Tuning an antibody against a fish C-type lectin domain

The target is a C-type lectin domain-containing protein from Percomorphaceae, possibly just one domain of it: MSLCLMLFPVCPAGWKMFSCTCYLFSTKTDSWENGRQDCRDRGAELVTIDTVEKQEFISKTIKADNWIGLNDREKEGTWKWIDGTPLTVGYWRTGEPNNNGPGGEEDCVQIRSGVNAKESWNDVHCDNSLPWICAKKPQYLHEF

The starting binder is an antibody Fv, with a heavy chain (HC) and a light chain (LC): VH: QVQLQQSGPELVRPGASVKMSCKASGYDITDAFMHWVKQRPGQALEWIGMIYPGEDFTTLNQKFRGKATLNVDKSSNTAYMQLSSLTSEDSAVYYCARQAGFDQYWGQGTTLTVSS VL: DIQMTQSPASLSASVGETVTITCRASENILGLLTWYQQKQGKSPQLLVYNAKNLAEGVPSRFSGSGSGTQFSLKINSLQPEDFGGYFCQHILPPPFTFGGGTKLEVK

The two are predicted to dock like this:
Amino acid sequence: MSLCLMLFPVCPAGWKMFSCTCYLFSTKTDSWENGRQDCRDRGAELVTIDTVEKQEFISKTIKADNWIGLNDREKEGTWKWIDGTPLTVGYWRTGEPNNNGPGGEEDCVQIRSGVNAKESWNDVHCDNSLPWICAKKPQYLHEF
Amino acid sequence: QVQLQQSGPELVRPGASVKMSCKASGYDITDAFMHWVKQRPGQALEWIGMIYPGEDFTTLNQKFRGKATLNVDKSSNTAYMQLSSLTSEDSAVYYCARQAGFDQYWGQGTTLTVSS
Amino acid sequence: DIQMTQSPASLSASVGETVTITCRASENILGLLTWYQQKQGKSPQLLVYNAKNLAEGVPSRFSGSGSGTQFSLKINSLQPEDFGGYFCQHILPPPFTFGGGTKLEVK
């Protein structure tokens, strides 16, 4: 139960709220970096998934595989959230991450649709074309 | 455009229960708060409670615990309130109201008359 | 529970006059006060949120003010459509209690 709901959080039109975070599920597809830039242009970031509740909410909401805010581009094999949060619990597909898919190195992470939420992450090429998920903090009613 | 259509007037006897509805259109009911409010003639409005269906979050005014029950059927985009053990004090107009941040939309009200 | 004390309970005024309605909260509610208008036989309509902000479509002759425990709704140059009921509500902690209301009648 999210007690912050009693402060009446506000998300922009077209965004979904869960646990006092605003989420945008893009209707377009693009590379990981272009998806990230779209989130930043909206005052948000590619989503960080730091709780099982966020993971389950996202997993049941998406209709296609989506980019999330995780990569190992800085140091191969060292997965980091783009907000700097360390990765502690990963919801990797069994056998992932692997850097050996078709077409070479796989440095960016998707959350897969239609699978077990706790085993849904896959590392893929950052140049793949996928929709993405932005997240940002809500404004609260008292701030207006 | 957001609309809330409430169920029609009810005439019931003391001791019975009643279930009234608030059908939402123009938005997904899981994306906003739904409040319920009681208004007796010549008296102040009373806040009954609210539900945020997207997170199964419900808060009731303590005065209405054991009296009112709030539910949502997400598939029909409809909120419900049940009132139990009815007395003449429950005769009132009942409103549902959607709140998304500072935006509010109110239903037209359901009149409940409890008469022996 | 936070009690909201609204005054006056009844007010007679003429078109063109300026009137002020007040609400007092029994505890500090910051600026979390809402004003509503309710015409006879109709549902309430939002006028002001967060004490000072006019809801969409509300004429600028309405203004809200106050913070803490003392709040006012002012209506400049009353129009015929402004006569009706007015009440406040706080939204800090539940229960979100309402004031007793003010009936604004044409003189």

The site brings together both ends of the target sequence. Near the N-terminus, L5, M6 and L7 are helical, F8 through C11 form a loop, and M17 and F18 lie in a strand. The C-terminus adds L141, H142 and F144. Much of this surface is hydrophobic, and F8 starts out surrounded by side chains from both antibody chains.

Every structure and binding outcome here comes from computational prediction, not experiment. Numbering runs sequentially along each chain, and binder residues carry an HC or LC label. Each candidate is compared with the parent, the best design up to that point.

The first candidate combines HC A100→Y and LC I91→M. The alanine has no steady contact with the target, while the isoleucine rests against target F8. Predicted affinity increases, and this becomes the parent. HC Y100 lies against target V10 and M17 and hydrogen bonds to the C11 backbone. LC M91 keeps F8 and reaches L141, though HC E55 loses touch with L5. Both new side chains plausibly bury more hydrophobic surface, but the credit cannot be divided between them.

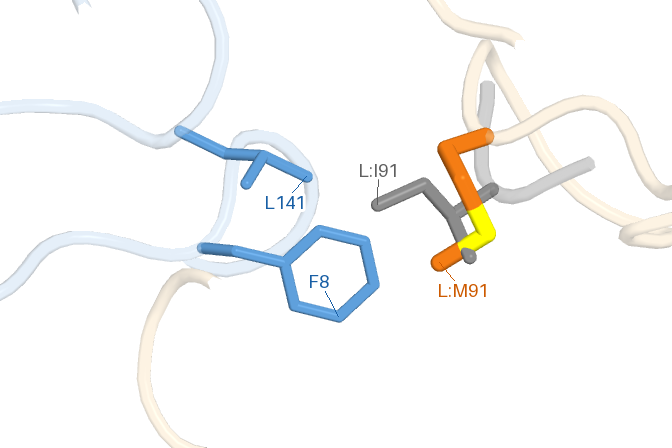
LC I91→M beside target F8 and L141, with the old side chain in gray, the new one in orange and target residues in blue. Only one of the repeated predictions is pictured each time, with dashes for its possible hydrogen bonds; some don't hold up in repeat predictions, and the text doesn't count them.

HC F33→Y adds a hydroxyl to a ring that sits against target L5 and F8. Predicted affinity stays about level, so the parent stands. The tyrosine keeps both contacts and hydrogen bonds to the L5 backbone. Elsewhere, HC E55 regains L5 and LC N53 loses its bond to the F144 backbone, so gains and losses may cancel.

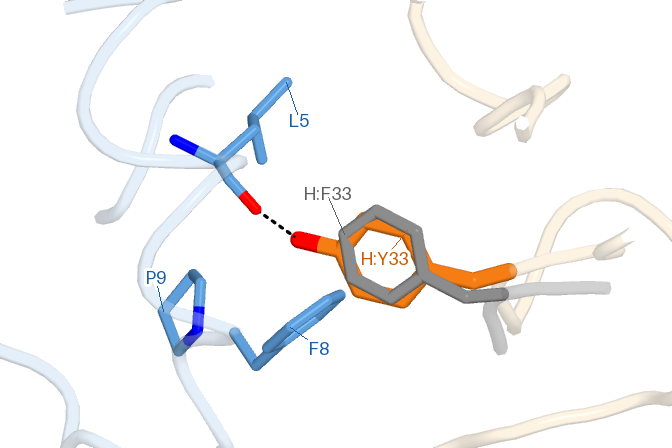
HC F33→Y with target L5, F8 and P9.

Next is HC G101→S, at a CDR-H3 glycine that only grazes target F8, V10 and L141. Predicted affinity decreases, and the glycine stays. The serine does contact V10, and HC E55 again picks up L5. A hydroxyl may be costly to bury among these hydrophobic neighbors, or the loop may need glycine's backbone freedom.

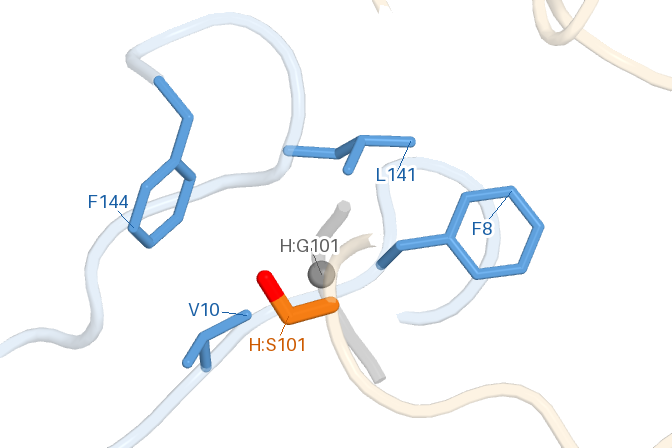
HC G101→S among target F8, V10, L141 and F144.

HC G101→I puts a hydrophobic group at the same lightly touching position, together with LC M91→V, which shortens the side chain lying on target F8 and L141. The result is a large decrease in predicted affinity, and the pair is dropped. No reliable binding arrangement emerges. Crowding at HC 101 is plausible, but so is lost reach at LC 91.

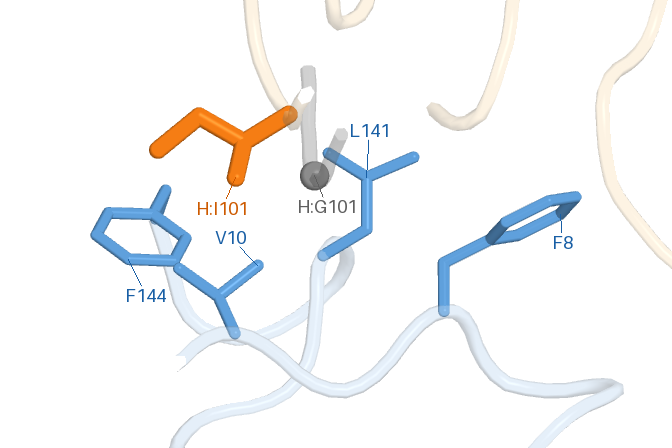
HC G101→I with target F8, V10, L141 and F144.

LC M91→R swaps the methionine against target F8 and L141 for a long, charged side chain. Predicted affinity decreases, and methionine is kept. The arginine only brushes F8 and loses L141, probably because a charge is poorly accommodated between two nonpolar residues.

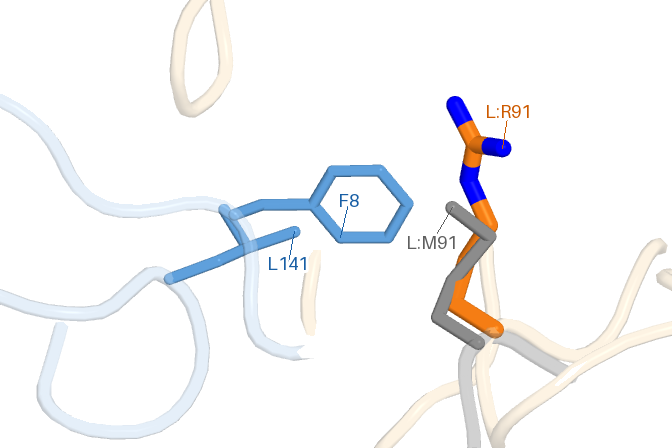
LC M91→R next to target F8 and L141.

Another candidate pairs HC F57→T with HC Q99→W. The phenylalanine covers target M1, L5 and M6, and the glutamine touches F8. Predicted affinity decreases sharply, leaving the parent in place. The complex cannot be modelled with confidence. Removing one ring could strip away packing, and adding another could crowd F8, but the two effects are not separable.

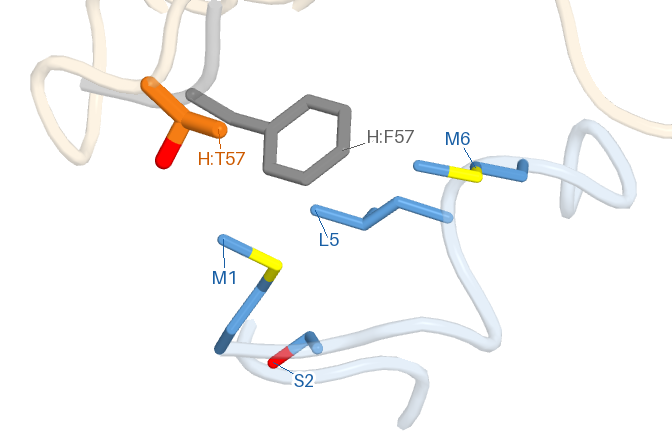
HC F57→T, overlaid on the parent's pose, with target M1, S2, L5 and M6.

In CDR-L2, LC N50→V replaces an asparagine that hydrogen bonds to the backbone of target L141 and F144. There is little change in predicted affinity, and the substitution is not adopted. The valine leans on L141, which LC L32 now touches too. Hydrophobic contact seems to make up for the lost bonds.

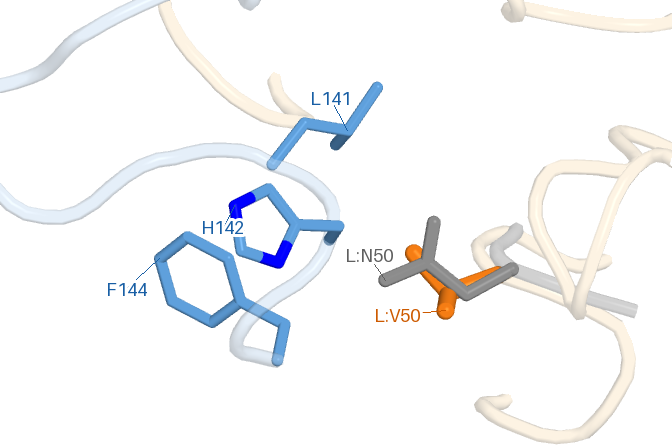
LC N50→V near target L141, H142 and F144.

HC Y100→M changes the tyrosine that spans target V10 and M17 and bonds to the C11 backbone. Predicted affinity decreases, so tyrosine remains. Methionine holds on to V10 alone. The ring's breadth and its hydrogen bond probably supply something that a flexible hydrophobic chain cannot.

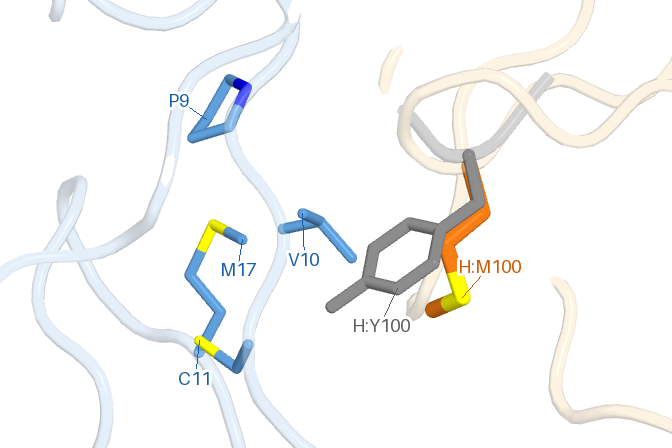
HC Y100→M with target P9, V10, C11 and M17.

HC G101→F comes with LC M91→S. The glycine skims target F8, V10 and L141, while the methionine contacts F8 and L141. A steep decrease in predicted affinity follows, and neither is kept. The prediction finds no dependable placement for the antibody. Either substitution could be responsible, although serine, isoleucine and phenylalanine at HC 101 all fit the idea that there is little room there.

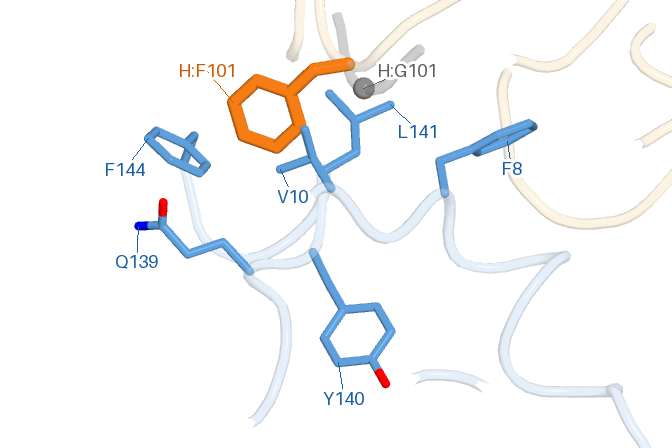
HC G101→F amid target F8, V10, L141, F144 and their neighbors.

In CDR-H2, HC T59→V exchanges a hydroxyl for a methyl group on a residue that makes only glancing contact with target M6 in the parent. Predicted affinity increases, making this the new parent. The valine settles against M6. Since the two side chains have nearly the same shape, the gain likely comes from giving methionine a fully nonpolar neighbor.

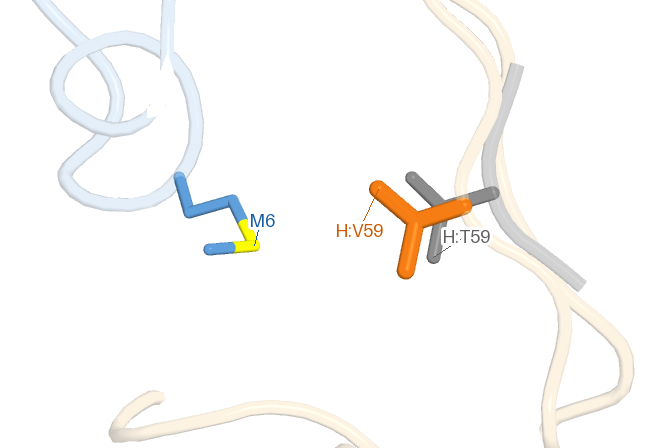
HC T59→V beside target M6.

Close by, HC F57→Y adds a hydroxyl to the ring covering target M1, L5 and M6. This time predicted affinity decreases, and phenylalanine is retained. The tyrosine touches the same residues, so the contacts do not explain the loss. One possibility is that the hydroxyl gives up water without finding a partner.

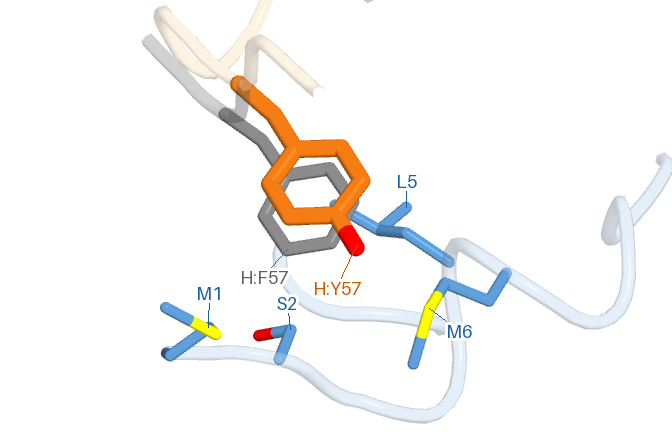
HC F57→Y with target M1, S2, L5 and M6.

HC Y100→M returns on the updated parent, where the tyrosine still engages target V10, M17 and the C11 backbone. Predicted affinity again decreases, and the parent is unchanged. As before, methionine retains only V10, which supports the earlier reading.

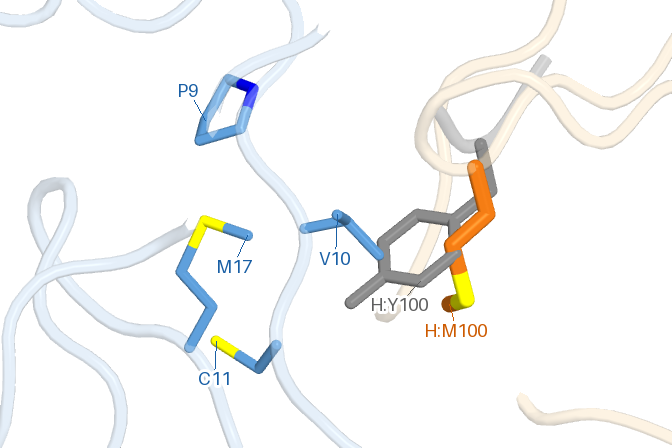
HC Y100→M near target P9, V10, C11 and M17.

LC P93→L alters a CDR-L3 proline that has no consistent contact with the target. Predicted affinity is essentially unchanged, and proline stays. The leucine finds no steady partner either, so its extra hydrophobic surface apparently goes unused.

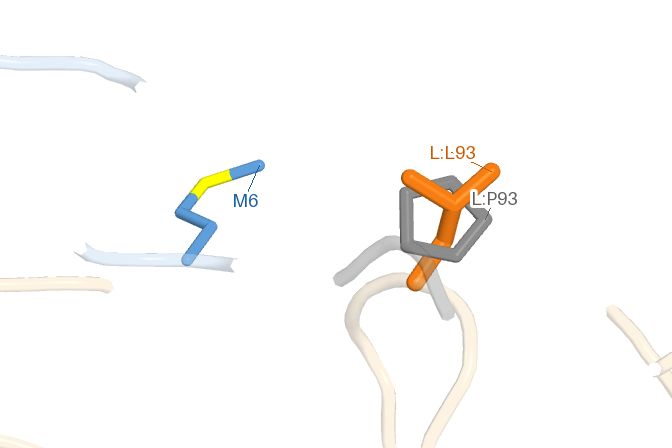
LC P93→L and target M6.

HC Y100→N offers a small polar side chain in place of the ring that meets target V10, M17 and the C11 backbone. With it, predicted affinity decreases, and the candidate is set aside. Asparagine just grazes V10. It can form hydrogen bonds in principle, but it appears too short to reproduce the tyrosine's interactions.

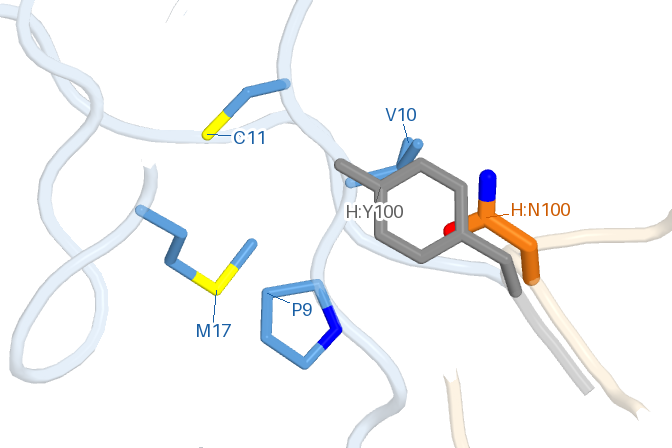
HC Y100→N alongside target P9, V10, C11 and M17.

HC Q99→K and LC F96→M together change two residues that touch target F8. Predicted affinity decreases, so both are discarded. LC M96 still meets F8, but HC K99 has no steady contact. LC M91 also loses F8, while LC L92 gains L7 and F8. The new charge, the missing ring or both may unsettle the pocket.

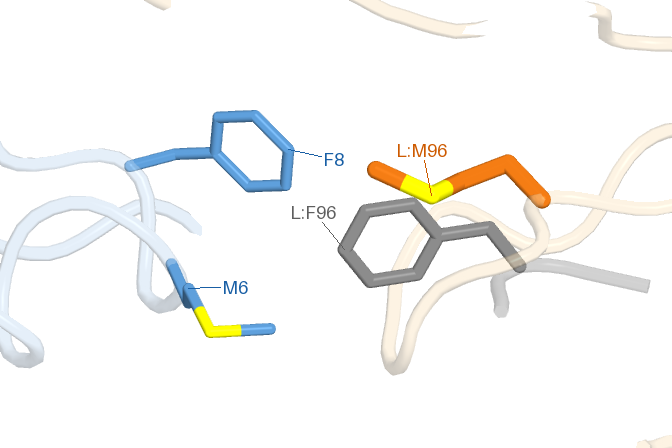
LC F96→M with target M6 and F8.

LC F96→W, made alone, enlarges that ring against target F8. Predicted affinity increases, and the tryptophan joins the parent. It keeps the F8 contact while its surroundings shift: LC P93 now meets M6 and L7, and HC F102 gains contact with L141. LC M91 lets go of F8, and LC N50 loses its bond to the L141 backbone. The broader ring may fill the pocket better and seat the target helix closer to CDR-L3.

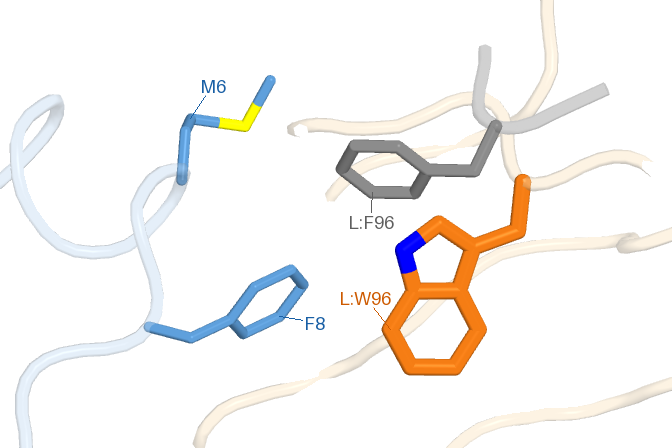
LC F96→W next to target M6 and F8.

HC Q99→M is combined with HC F102→V. The glutamine borders target F8, and the phenylalanine lies against L141 and F144. Predicted affinity decreases greatly, and the parent stands. No trustworthy pose is found. Shrinking the ring could loosen the hold on the target's C-terminus, but the substitution at HC 99 may matter as much.

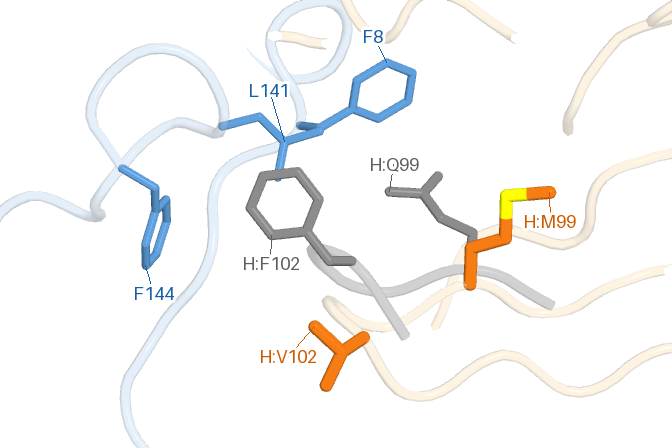
HC Q99→M and HC F102→V, overlaid on the parent's pose, with target F8, L141 and F144.

The best design overall carries HC T59→V, HC A100→Y, LC I91→M and LC F96→W. Its predicted affinity is far higher than the starting antibody's, and its interface is modelled with confidence.

Its sequence is: VH: QVQLQQSGPELVRPGASVKMSCKASGYDITDAFMHWVKQRPGQALEWIGMIYPGEDFTVLNQKFRGKATLNVDKSSNTAYMQLSSLTSEDSAVYYCARQYGFDQYWGQGTTLTVSS VL: DIQMTQSPASLSASVGETVTITCRASENILGLLTWYQQKQGKSPQLLVYNAKNLAEGVPSRFSGSGSGTQFSLKINSLQPEDFGGYFCQHMLPPPWTFGGGTKLEVK

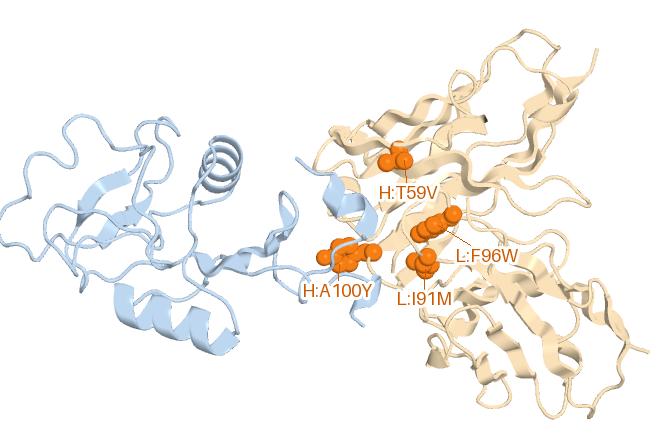
The final complex, with the target in pale blue, the binder in pale orange and side chains that differ from the start as orange spheres.

For this target, the predictions favor a largely nonpolar pocket around F8, with tryptophan at LC 96 alongside HC F33, H35, M50 and Q99. Target L5 and M6 suit hydrophobic cover, with phenylalanine at HC 57 and valine at HC 59, while HC E55 hydrogen bonds to S2 and the S19 backbone. At HC 100, tyrosine is preferred, spanning V10 and M17 and bonding to the C11 backbone. At the target's C-terminus, the best design sets LC M91 against L141 and HC F102 against both L141 and F144.

The predictions argue against replacing HC G101, placing a charge at LC 91, adding a hydroxyl at HC 57 or giving up the tyrosine at HC 100. Keeping HC Q99 and F102 is prudent, though they were only changed in pairs of substitutions. HC 33, LC 50 and LC 93 each tolerate the alternative tried, with no predicted gain.